The target was secondary thiamine-phosphate synthase enzyme: MVCLNYEIELSSSARTDIFDVTEEVQKVVLQSGLKKGLVTVHTPGSTAAVTTIEYESGALSDFTRVLENLAPVDGEYAHNARWGDGNGYSHVRAALLGPSLCVPVKDGGALLGAWQQIIVLDFDNRPRKRRVIIQVLGERG

The starting antibody Fv, numbered sequentially along each chain, was: VH: QVQLVQSGAEVKKPGASVKVSCKASGYTFTKHDMHWVRQAPGQGLEWMGYIYPEDGSPKYNEKFKGKATMTSDTSASTAYMELSSLRSDDTAVYYCARLEKPGSIALDYWGQGTTVTVSS VL: DIVMTQSPSTLSASVGDRVTITCKASQSTVDGVAWYQQKPGKAPKLLISDSSKLQSGVPSRFSGSGSGTEFTLTISSLQPDDFATYFCQQAQNRKFTFGQGTKLEIK

Predicted structure:
């Protein structure tokens, strides 16, 4: 039984960024030598999220439009009134999606379809560095 | 009848560029990814990337970023691949091939191939 | 990137033989593989999708099986038209990778 942590860093802009981290996750899983187990992808913070999507312009555009409908950037948020930081939408979007994703692993591979990419979304309203934790847990043999 | 017809063979000198065309017929051109695959003499198949003609989005094999440029002209139902800064090891047959359907990983129809020869 | 390793690289067989070609992936794949046939001077032709689904117009003597990291292509009774090179292919994370090929020669 092994449990290993890896970390990558993403640099975001002053608006929503959507990062495809699938290659990094699959590399970590391959290097782990796991025969079976789990990989967890997590971003520490309250204004970022992790999910899957087909990483192509149409799907990303549709997703962005739906997020704007549900939690508009210019919406009225009690968070903004209390803290004055204007990022209430960022917290709501992150909470709706969640900060973590767990994917089964078999024979050195995370069990993702070819058209299924792991994405990290940074909703913060300012540029920043985001940590992404990739943790593997399982058996090598 | 799905058909992919590619442009003719090219002979180029090192440092030159070449643009290969792939004219599609018999299906809705904008609804299938178009892939490019190369085969060097006596070698296997090597995937180069694809373009989705509906929005013109390409995805490249990292090896060919900066070397290959994939475009399409939807009014002509034609995909293009341009290779820049040619070297002798770019000598190969270049195929276009369409993705069978959304969600598939299979390339169901292939062009006849375009031989590109790079020699001094 | 996933490495697809085919075995054998060259196979000599007679008409009527049952032949099996194996493709191994360096990493598990959910979508399975596609199999292609290529004759000299010709473009590849799709034979099998989704590891086992025979394409329209492909003879029923061809079959495919496998999952995860190991896949096979079987020709149950070899015909003269079947002497060619065969390739497997996968597409994890939209990165398409072919095996190195298996050349099937007449004995």
């Amino acid at each position: 039984m092994v449990c290993l942590n890896y970390e990558i860093e993403l640099s975001s802009s002053a608006r929503t960024d959507i990062f495809d981290v699938t290659e990094e996750v699959q590399k970590v899983v391959l290097q782990s030598g796991l025969k079976k187990g789990l990989v967890t992808v997590h971003t520490p913070g309250s204004t970022a999220a992790v999910t899957t999507i087909e990483y192509e312009s149409g799907a990303l555009s549709d997703f962005t439009r739906v997020l704007e409908n549900l939690a508009p950037v210019d919406g009225e948020y009690a968070h903004n009134a209390r803290w004055g930081d204007g990022n209430g939408y960022s917290h709501v979007r992150a909470a709706l999606l969640g900060p973590s994703l767990c994917v089964p692993v078999k024979d050195g591979g995370a069990l993702l379809g070819a058209w299924q990419q792991i994405i990290v979304l940074d909703f913060d309203n300012r540029p920043r560095k985001r940590r992404v934790i990739i943790q593997v847990l399982g058996e090598r043999g | 009848q799905v058909q992919l017809v590619q442009s003719g063979a090219e002979v180029k000198k090192p440092g030159a560029s070449v643009k290969v065309s792939c004219k599609a017929s018999g299906y809705t051109f904008t609804k299938h990814d178009m892939h490019w695959v190369r085969q060097a003499p006596g070698q296997g198949l090597e995937w180069m990337g694809y373009i989705y003609p509906e929005d013109g989005s390409p995805k490249y094999n990292e090896k060919f970023k900066g070397k290959a440029t994939m475009t399409s002209d939807t009014s002509a139902s034609t995909a293009y691949m341009e290779l820049s800064s040619l070297r002798s090891d770019d000598t190969a047959v270049y195929y276009c091939a369409r993705l069978e359907k959304p969600g598939s990983i299979a390339l169901d129809y292939w062009g006849q191939g375009t031989t590109v020869t790079v020699s001094s | 990137d996933i490495v697809m390793t085919q075995s054998p690289s060259t196979l000599s067989a007679s008409v009527g033989d049952r032949v099996t070609i194996t493709c191994k992936a360096s990493q598990s794949t959910v979508d399975g593989v596609a199999w292609y046939q290529q004759k000299p001077g010709k473009a590849p032709k799709l034979l099998i999708s989704d590891s086992s689904k025979l394409q329209s117009g492909v003879p029923s003597r061809f079959s495919g099986s496998g999952s995860g990291t190991e896949f096979t292509l079987t020709i149950s009774s070899l015909q003269p038209d079947d002497f060619a090179t065969y390739f497997c292919q996968q597409a994890q994370n939209r990165k398409f990778t072919f095996g190195q090929g298996t050349k099937l020669e007449i004995k």

None of these antibodies was made or tested, so all structures and binding effects are predictions.

## Round 1: VH S104W + VL N93V

Swapping in VH S104W + VL N93V left the antibody a far weaker predicted binder. In CDR-H3, VH S104 had made a backbone hydrogen bond to target W115. In CDR-L3, VL N93 had rested against target T22 and hydrogen-bonded to target Q117. Valine cannot form that side-chain bond, and tryptophan adds considerable bulk, but the variant could not be placed reliably and neither substitution could be singled out.

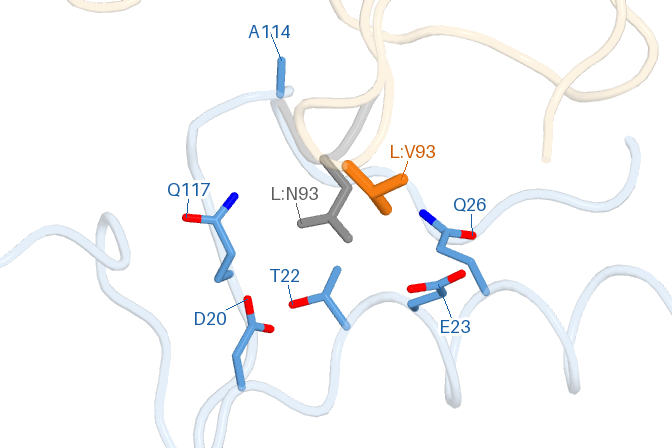
VL N93V is shown near target T22 and Q117, with the old side chain gray, the new one orange and target residues blue. Here and below, any dashes link polar atoms that lie close in one sampled model; the discussion ignores those that don't recur across predictions.

## Round 2: VH D55S + VH S57D

With the starting design still the reference, VH D55S + VH S57D raised predicted affinity. In CDR-H2, VH D55 had hydrogen-bonded to target S57 but sat close to the negative charge of target E56. Serine removed that charge pairing, while the new VH D57 took over the bond to target S57. Moving the carboxylate probably eased repulsion while preserving a polar contact. This design became the reference.

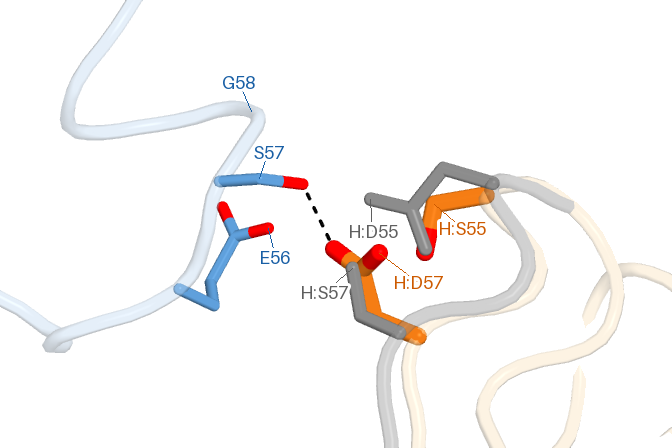
VH D55S + VH S57D are shown beside target E56, S57 and G58.

## Round 3: VH S104G + VL T29Q

Per the model, VH S104G + VL T29Q probably impaired recognition severely. Glycine kept the backbone bond to target W115, and VL position 29 in CDR-L1 had no steady contact before or after. Elsewhere, VL R94 lost its salt bridge to target D20, suggesting an indirect effect, perhaps through loop shape.

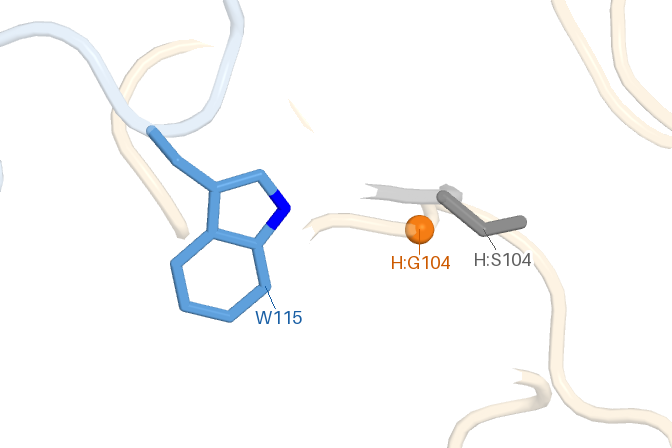
VH S104G is shown beside target W115.

## Round 4: VH D57G + VL N93H

For predicted binding, VH D57G + VL N93H was highly detrimental. The pair replaced the side chains that hydrogen-bonded to target S57 and Q117. No dependable binding geometry emerged, and either change could have been responsible.

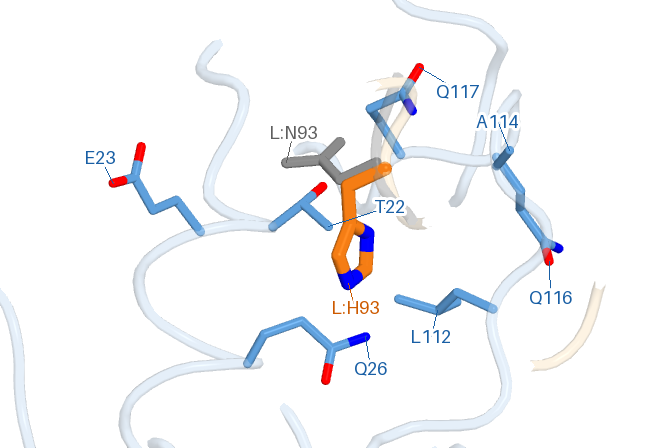
VL N93H is overlaid on the earlier pose near target T22, Q26 and Q117.

## Round 5: VL D31Q + VL A91H + VL F96H

Introducing VL D31Q + VL A91H + VL F96H made the antibody a much weaker binder in the model. VL D31 had lain against target G113 and A114, bonding to the latter's backbone. VL A91 had grazed target A114, and VL F96 had packed against target W115. This loop may not accommodate so much change in size and polarity, though the variant's placement was too uncertain to tell.

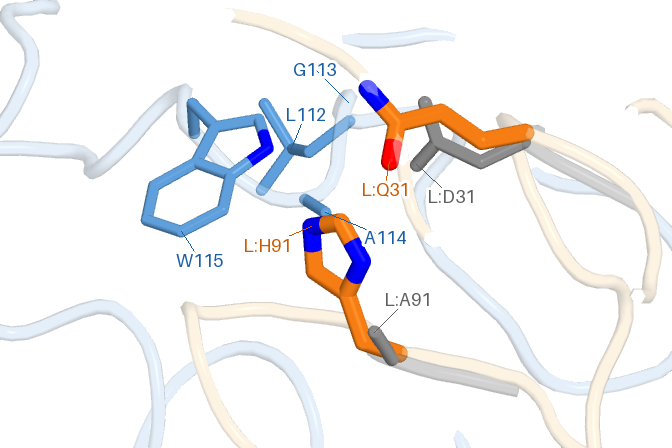
VL D31Q + VL A91H are overlaid on the earlier pose beside target L112 through W115.

## Round 6: VH D57L

Relative to the reference, VH D57L lowered computed affinity. Aspartate's hydrogen bond to target S57 gave way to a glancing contact, and added packing between VL S28 and target D107 did not compensate. Leucine is roughly similar in shape but nonpolar, so this single substitution suggested that the polar bond mattered.

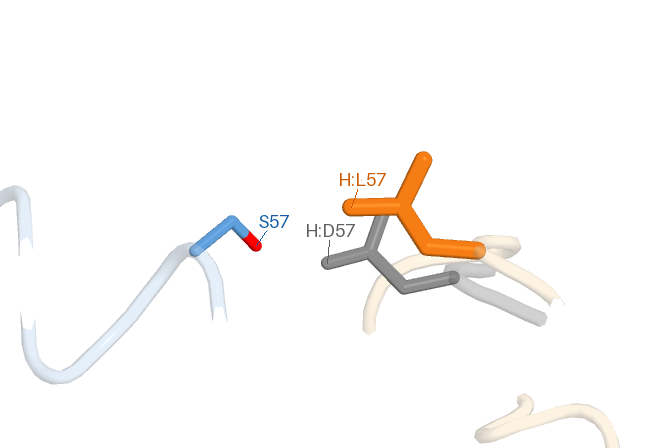
VH D57L is shown beside target S57.

## Round 7: VL A91F + VL Q92L

According to the model, VL A91F + VL Q92L probably weakened recognition greatly. Phenylalanine gained packing against target A114 and W115, but leucine gave up glutamine's contact with target Q26. VL Q27 also lost packing against target L30 and G108, and VL S28 lost its backbone bond to target D107. The changes in CDR-L3 may have shifted neighboring CDR-L1.

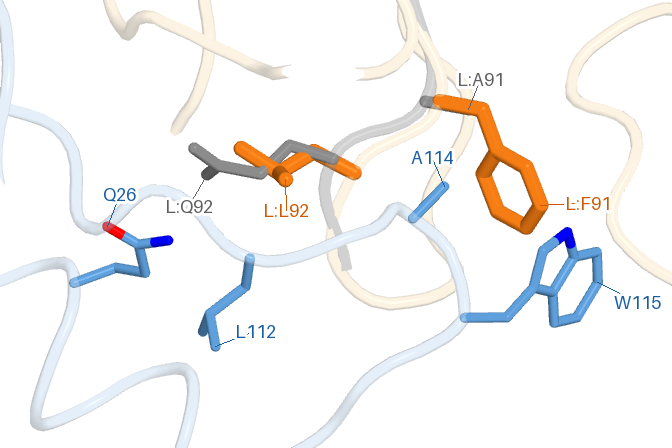
VL A91F + VL Q92L are shown with target Q26, L112, A114 and W115.

## Round 8: VH S104G + VL T29N

For modelled binding, VH S104G + VL T29N was strongly detrimental. Of the original residues, only VH S104 had a steady contact, its backbone bond to target W115, and the variant's contacts could not be resolved. Glycine may have loosened CDR-H3, but as in round 3, VL T29 changed too.

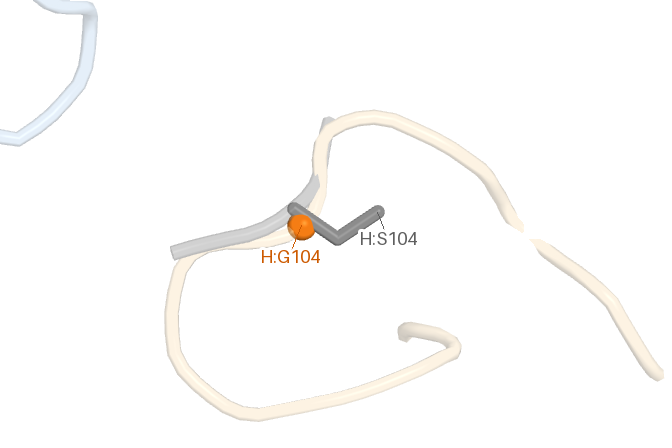
VH S104G is overlaid on the earlier pose, with no target residue close enough to draw.

## Round 9: VL R94Q

Swapping in VL R94Q produced a weaker predicted binder. This CDR-L3 arginine had formed a salt bridge with target D20, bonded to the backbone of target Y55, and packed against target Y55, W115 and Q117. Glutamine kept a backbone bond to target A114 and the W115 packing, and hydrogen-bonded to Q117. Being shorter and neutral, it lost target D20 and Y55, which likely explained the drop.

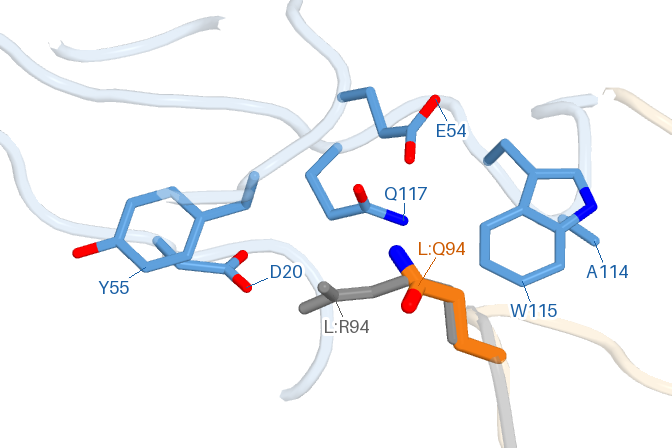
VL R94Q is shown among target D20, Y55, A114, W115 and Q117.

## Round 10: VL Q27N + VL S28T + VL R94T

Against the reference, VL Q27N + VL S28T + VL R94T sharply lowered predicted affinity. The shorter VL N27 bonded to the backbone of target G108 and G109 but no longer reached target Q26 or L30. VL T28 bonded to the backbone of target K106 instead of D107. VL T94 lost target D20, Y55 and Q117, partly echoing round 9, although the cost could not be divided among the substitutions.

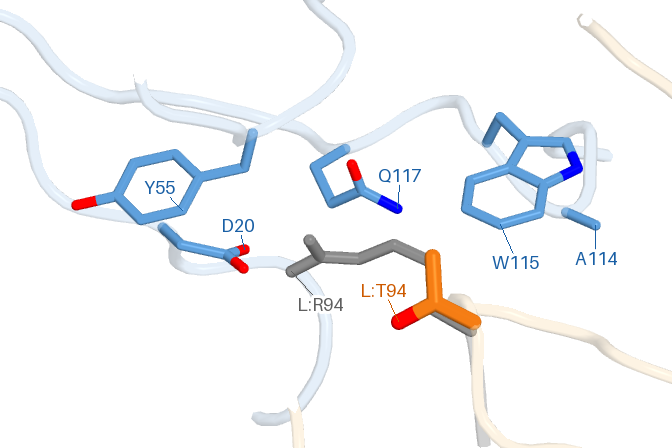
VL R94T is shown among target D20, Y55, A114, W115 and Q117.

## Round 11: VH Y50I + VL D31T + VL A91I

Per the model, VH Y50I + VL D31T + VL A91I probably impaired recognition. VH I50 still packed against target W115, and VL I91 added packing against target A114 and W115. However, VL T31 lacked aspartate's bond to the target A114 backbone, and nearby CDR-L1 contacts with target Q26 and L112 disappeared. As in round 7, extra packing at VL position 91 apparently failed to offset other losses.

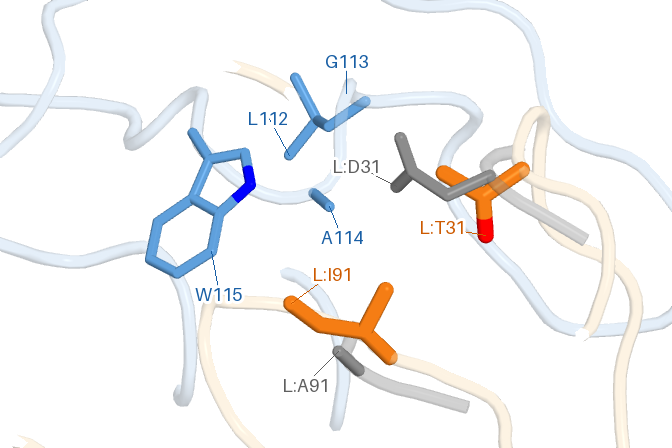
VL D31T + VL A91I are shown beside target L112 through W115.

## Round 12: VH G103L

For predicted binding, VH G103L was about neutral. Glycine in CDR-H3 had only brushed target W115, whereas leucine packed against it and made a backbone hydrogen bond. The contacts did not explain the lack of benefit, and the substitution was not kept.

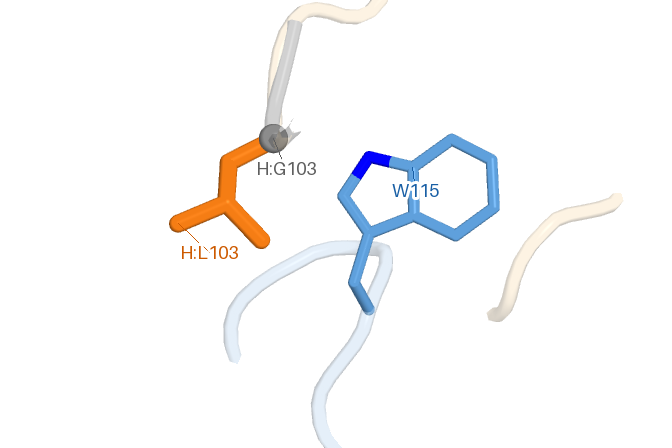
VH G103L is shown beside target W115.

## Round 13: VH I105W

Introducing VH I105W left the antibody a far weaker binder in the model. This CDR-H3 isoleucine had only lightly touched target A114 and W115. The variant had no trustworthy pose, so crowding by the large indole ring remained only a plausible explanation.

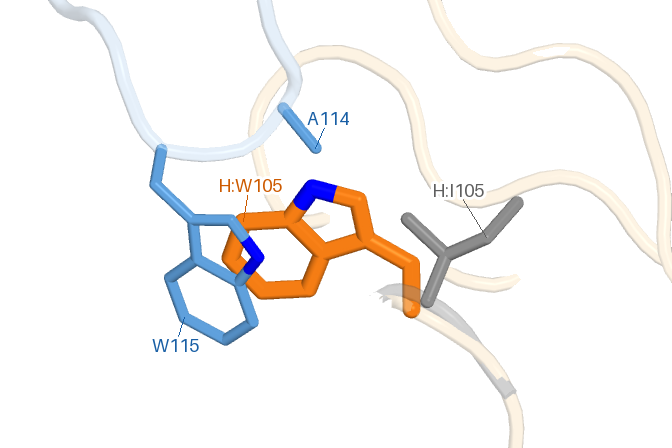
VH I105W is overlaid on the earlier pose near target A114 and W115.

## Round 14: VL D31Y

Compared with the reference, VL D31Y greatly lowered computed affinity. The compact aspartate had fitted against target G113 and A114 and accepted a backbone hydrogen bond. Tyrosine was probably too large for such a close approach, though its own contacts could not be established.

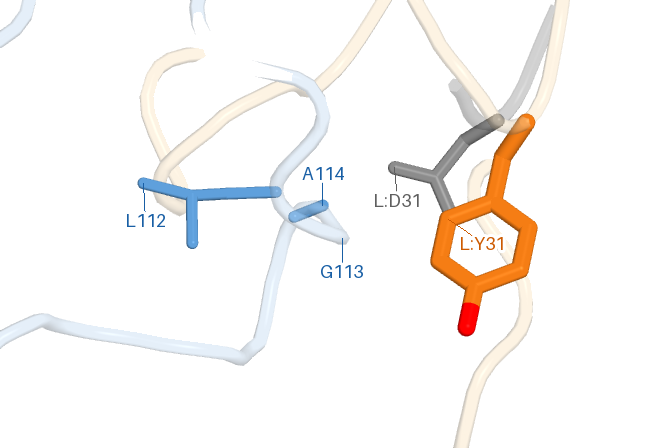
VL D31Y is overlaid on the earlier pose near target L112, G113 and A114.

## Round 15: VH D33K + VH P58T + VH G103E

According to the model, VH D33K + VH P58T + VH G103E probably enhanced recognition. In CDR-H1, VH D33 had only grazed target W115. Lysine packed against it and formed a salt bridge with target E54. Nearby, VH Y52 and VH S55 engaged target E56, and VH D57 gained a bond to the target S57 backbone.

VH T58 made no steady contact and VH E103 scarcely touched target W115. A positive charge facing this acidic loop was therefore the likeliest explanation, though it was never tried alone. All three substitutions entered the reference.

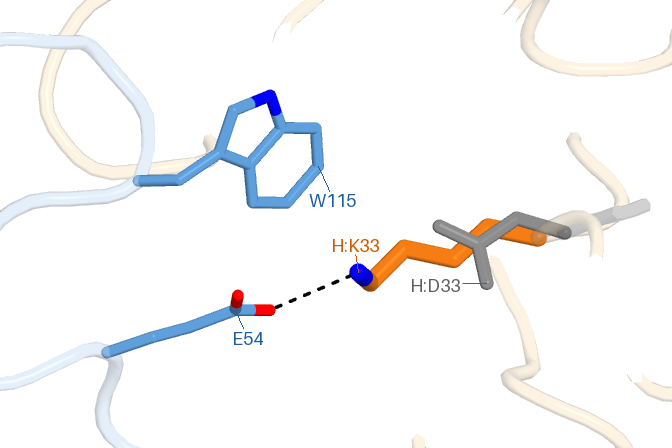
VH D33K is shown with target E54 and W115.

## Round 16: VL N93S

For modelled binding, VL N93S was detrimental. Asparagine's packing against target T22 and hydrogen bond to target Q117 dwindled to faint contacts. Bonds from VH S55 to target E56 and from VL Q27 to target Q26 also vanished. Serine is polar but was probably too short.

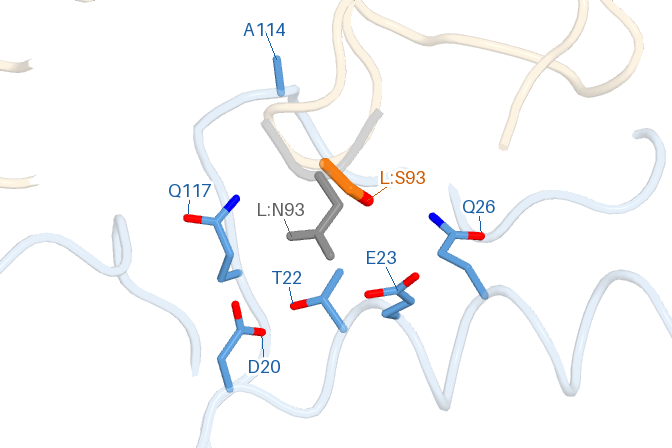
VL N93S is shown near target T22, Q26, A114 and Q117.

## Round 17: VL V33P

Swapping in VL V33P made the antibody a stronger predicted binder. Neither residue contacted the target steadily, but contacts along CDR-L1 shifted. VL S28 gained a hydrogen bond to target D107, and VL T29 gained one to the target L112 backbone. Meanwhile, VL Q27 lost its bond to the target Q26 backbone, and VL D31 lost its packing against target G113 and A114. Proline restricts the backbone and may have favored a better-fitting loop shape. The substitution was kept.

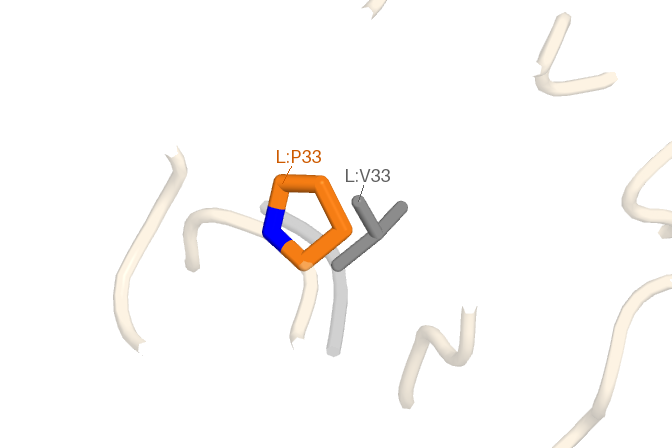
VL V33P is shown with no target residue close enough to draw.

## The final design

The best design carried VH D33K + VH D55S + VH S57D + VH P58T + VH G103E + VL V33P. It had a confidently modelled interface and was predicted to bind far better than the start.

Its sequence was: VH: QVQLVQSGAEVKKPGASVKVSCKASGYTFTKHKMHWVRQAPGQGLEWMGYIYPESGDTKYNEKFKGKATMTSDTSASTAYMELSSLRSDDTAVYYCARLEKPESIALDYWGQGTTVTVSS VL: DIVMTQSPSTLSASVGDRVTITCKASQSTVDGPAWYQQKPGKAPKLLISDSSKLQSGVPSRFSGSGSGTEFTLTISSLQPDDFATYFCQQAQNRKFTFGQGTKLEIK

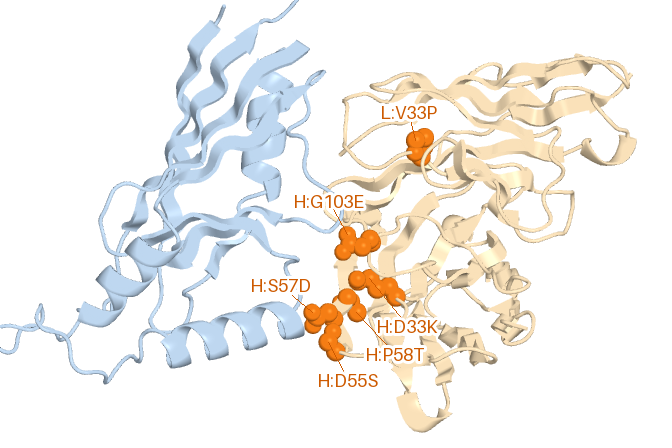
The final complex is shown with the target pale blue, the antibody pale orange and side chains that differ from the start as orange spheres.

## What this target wants

The predictions favored surrounding target W115 with aromatic and aliphatic side chains at VH Y50, VH L99 and VL F96, backed by CDR-H3 backbone hydrogen bonds. Along the acidic target loop from E54 to S57, they favored a combination of lysine at VH 33, neutral serine at VH 55 and a hydrogen-bonding aspartate at VH 57.

On VL, single substitutions supported a long, positive arginine at 94 for target D20, an asparagine at 93 for target T22 and Q117, and a compact aspartate at 31 for the target A114 backbone. Proline at VL 33 appeared to help indirectly, while VL K95 paired with target E23.

The predictions disfavored large aromatics at VL 31 and VH 105, leucine at VH 57, and shorter side chains at VL 93 and 94. Designs that replaced VH S104 or enlarged VL A91 also fared poorly, though always alongside other substitutions. Overall, matching charges and preserving polar contacts did more for predicted binding than adding hydrophobic bulk.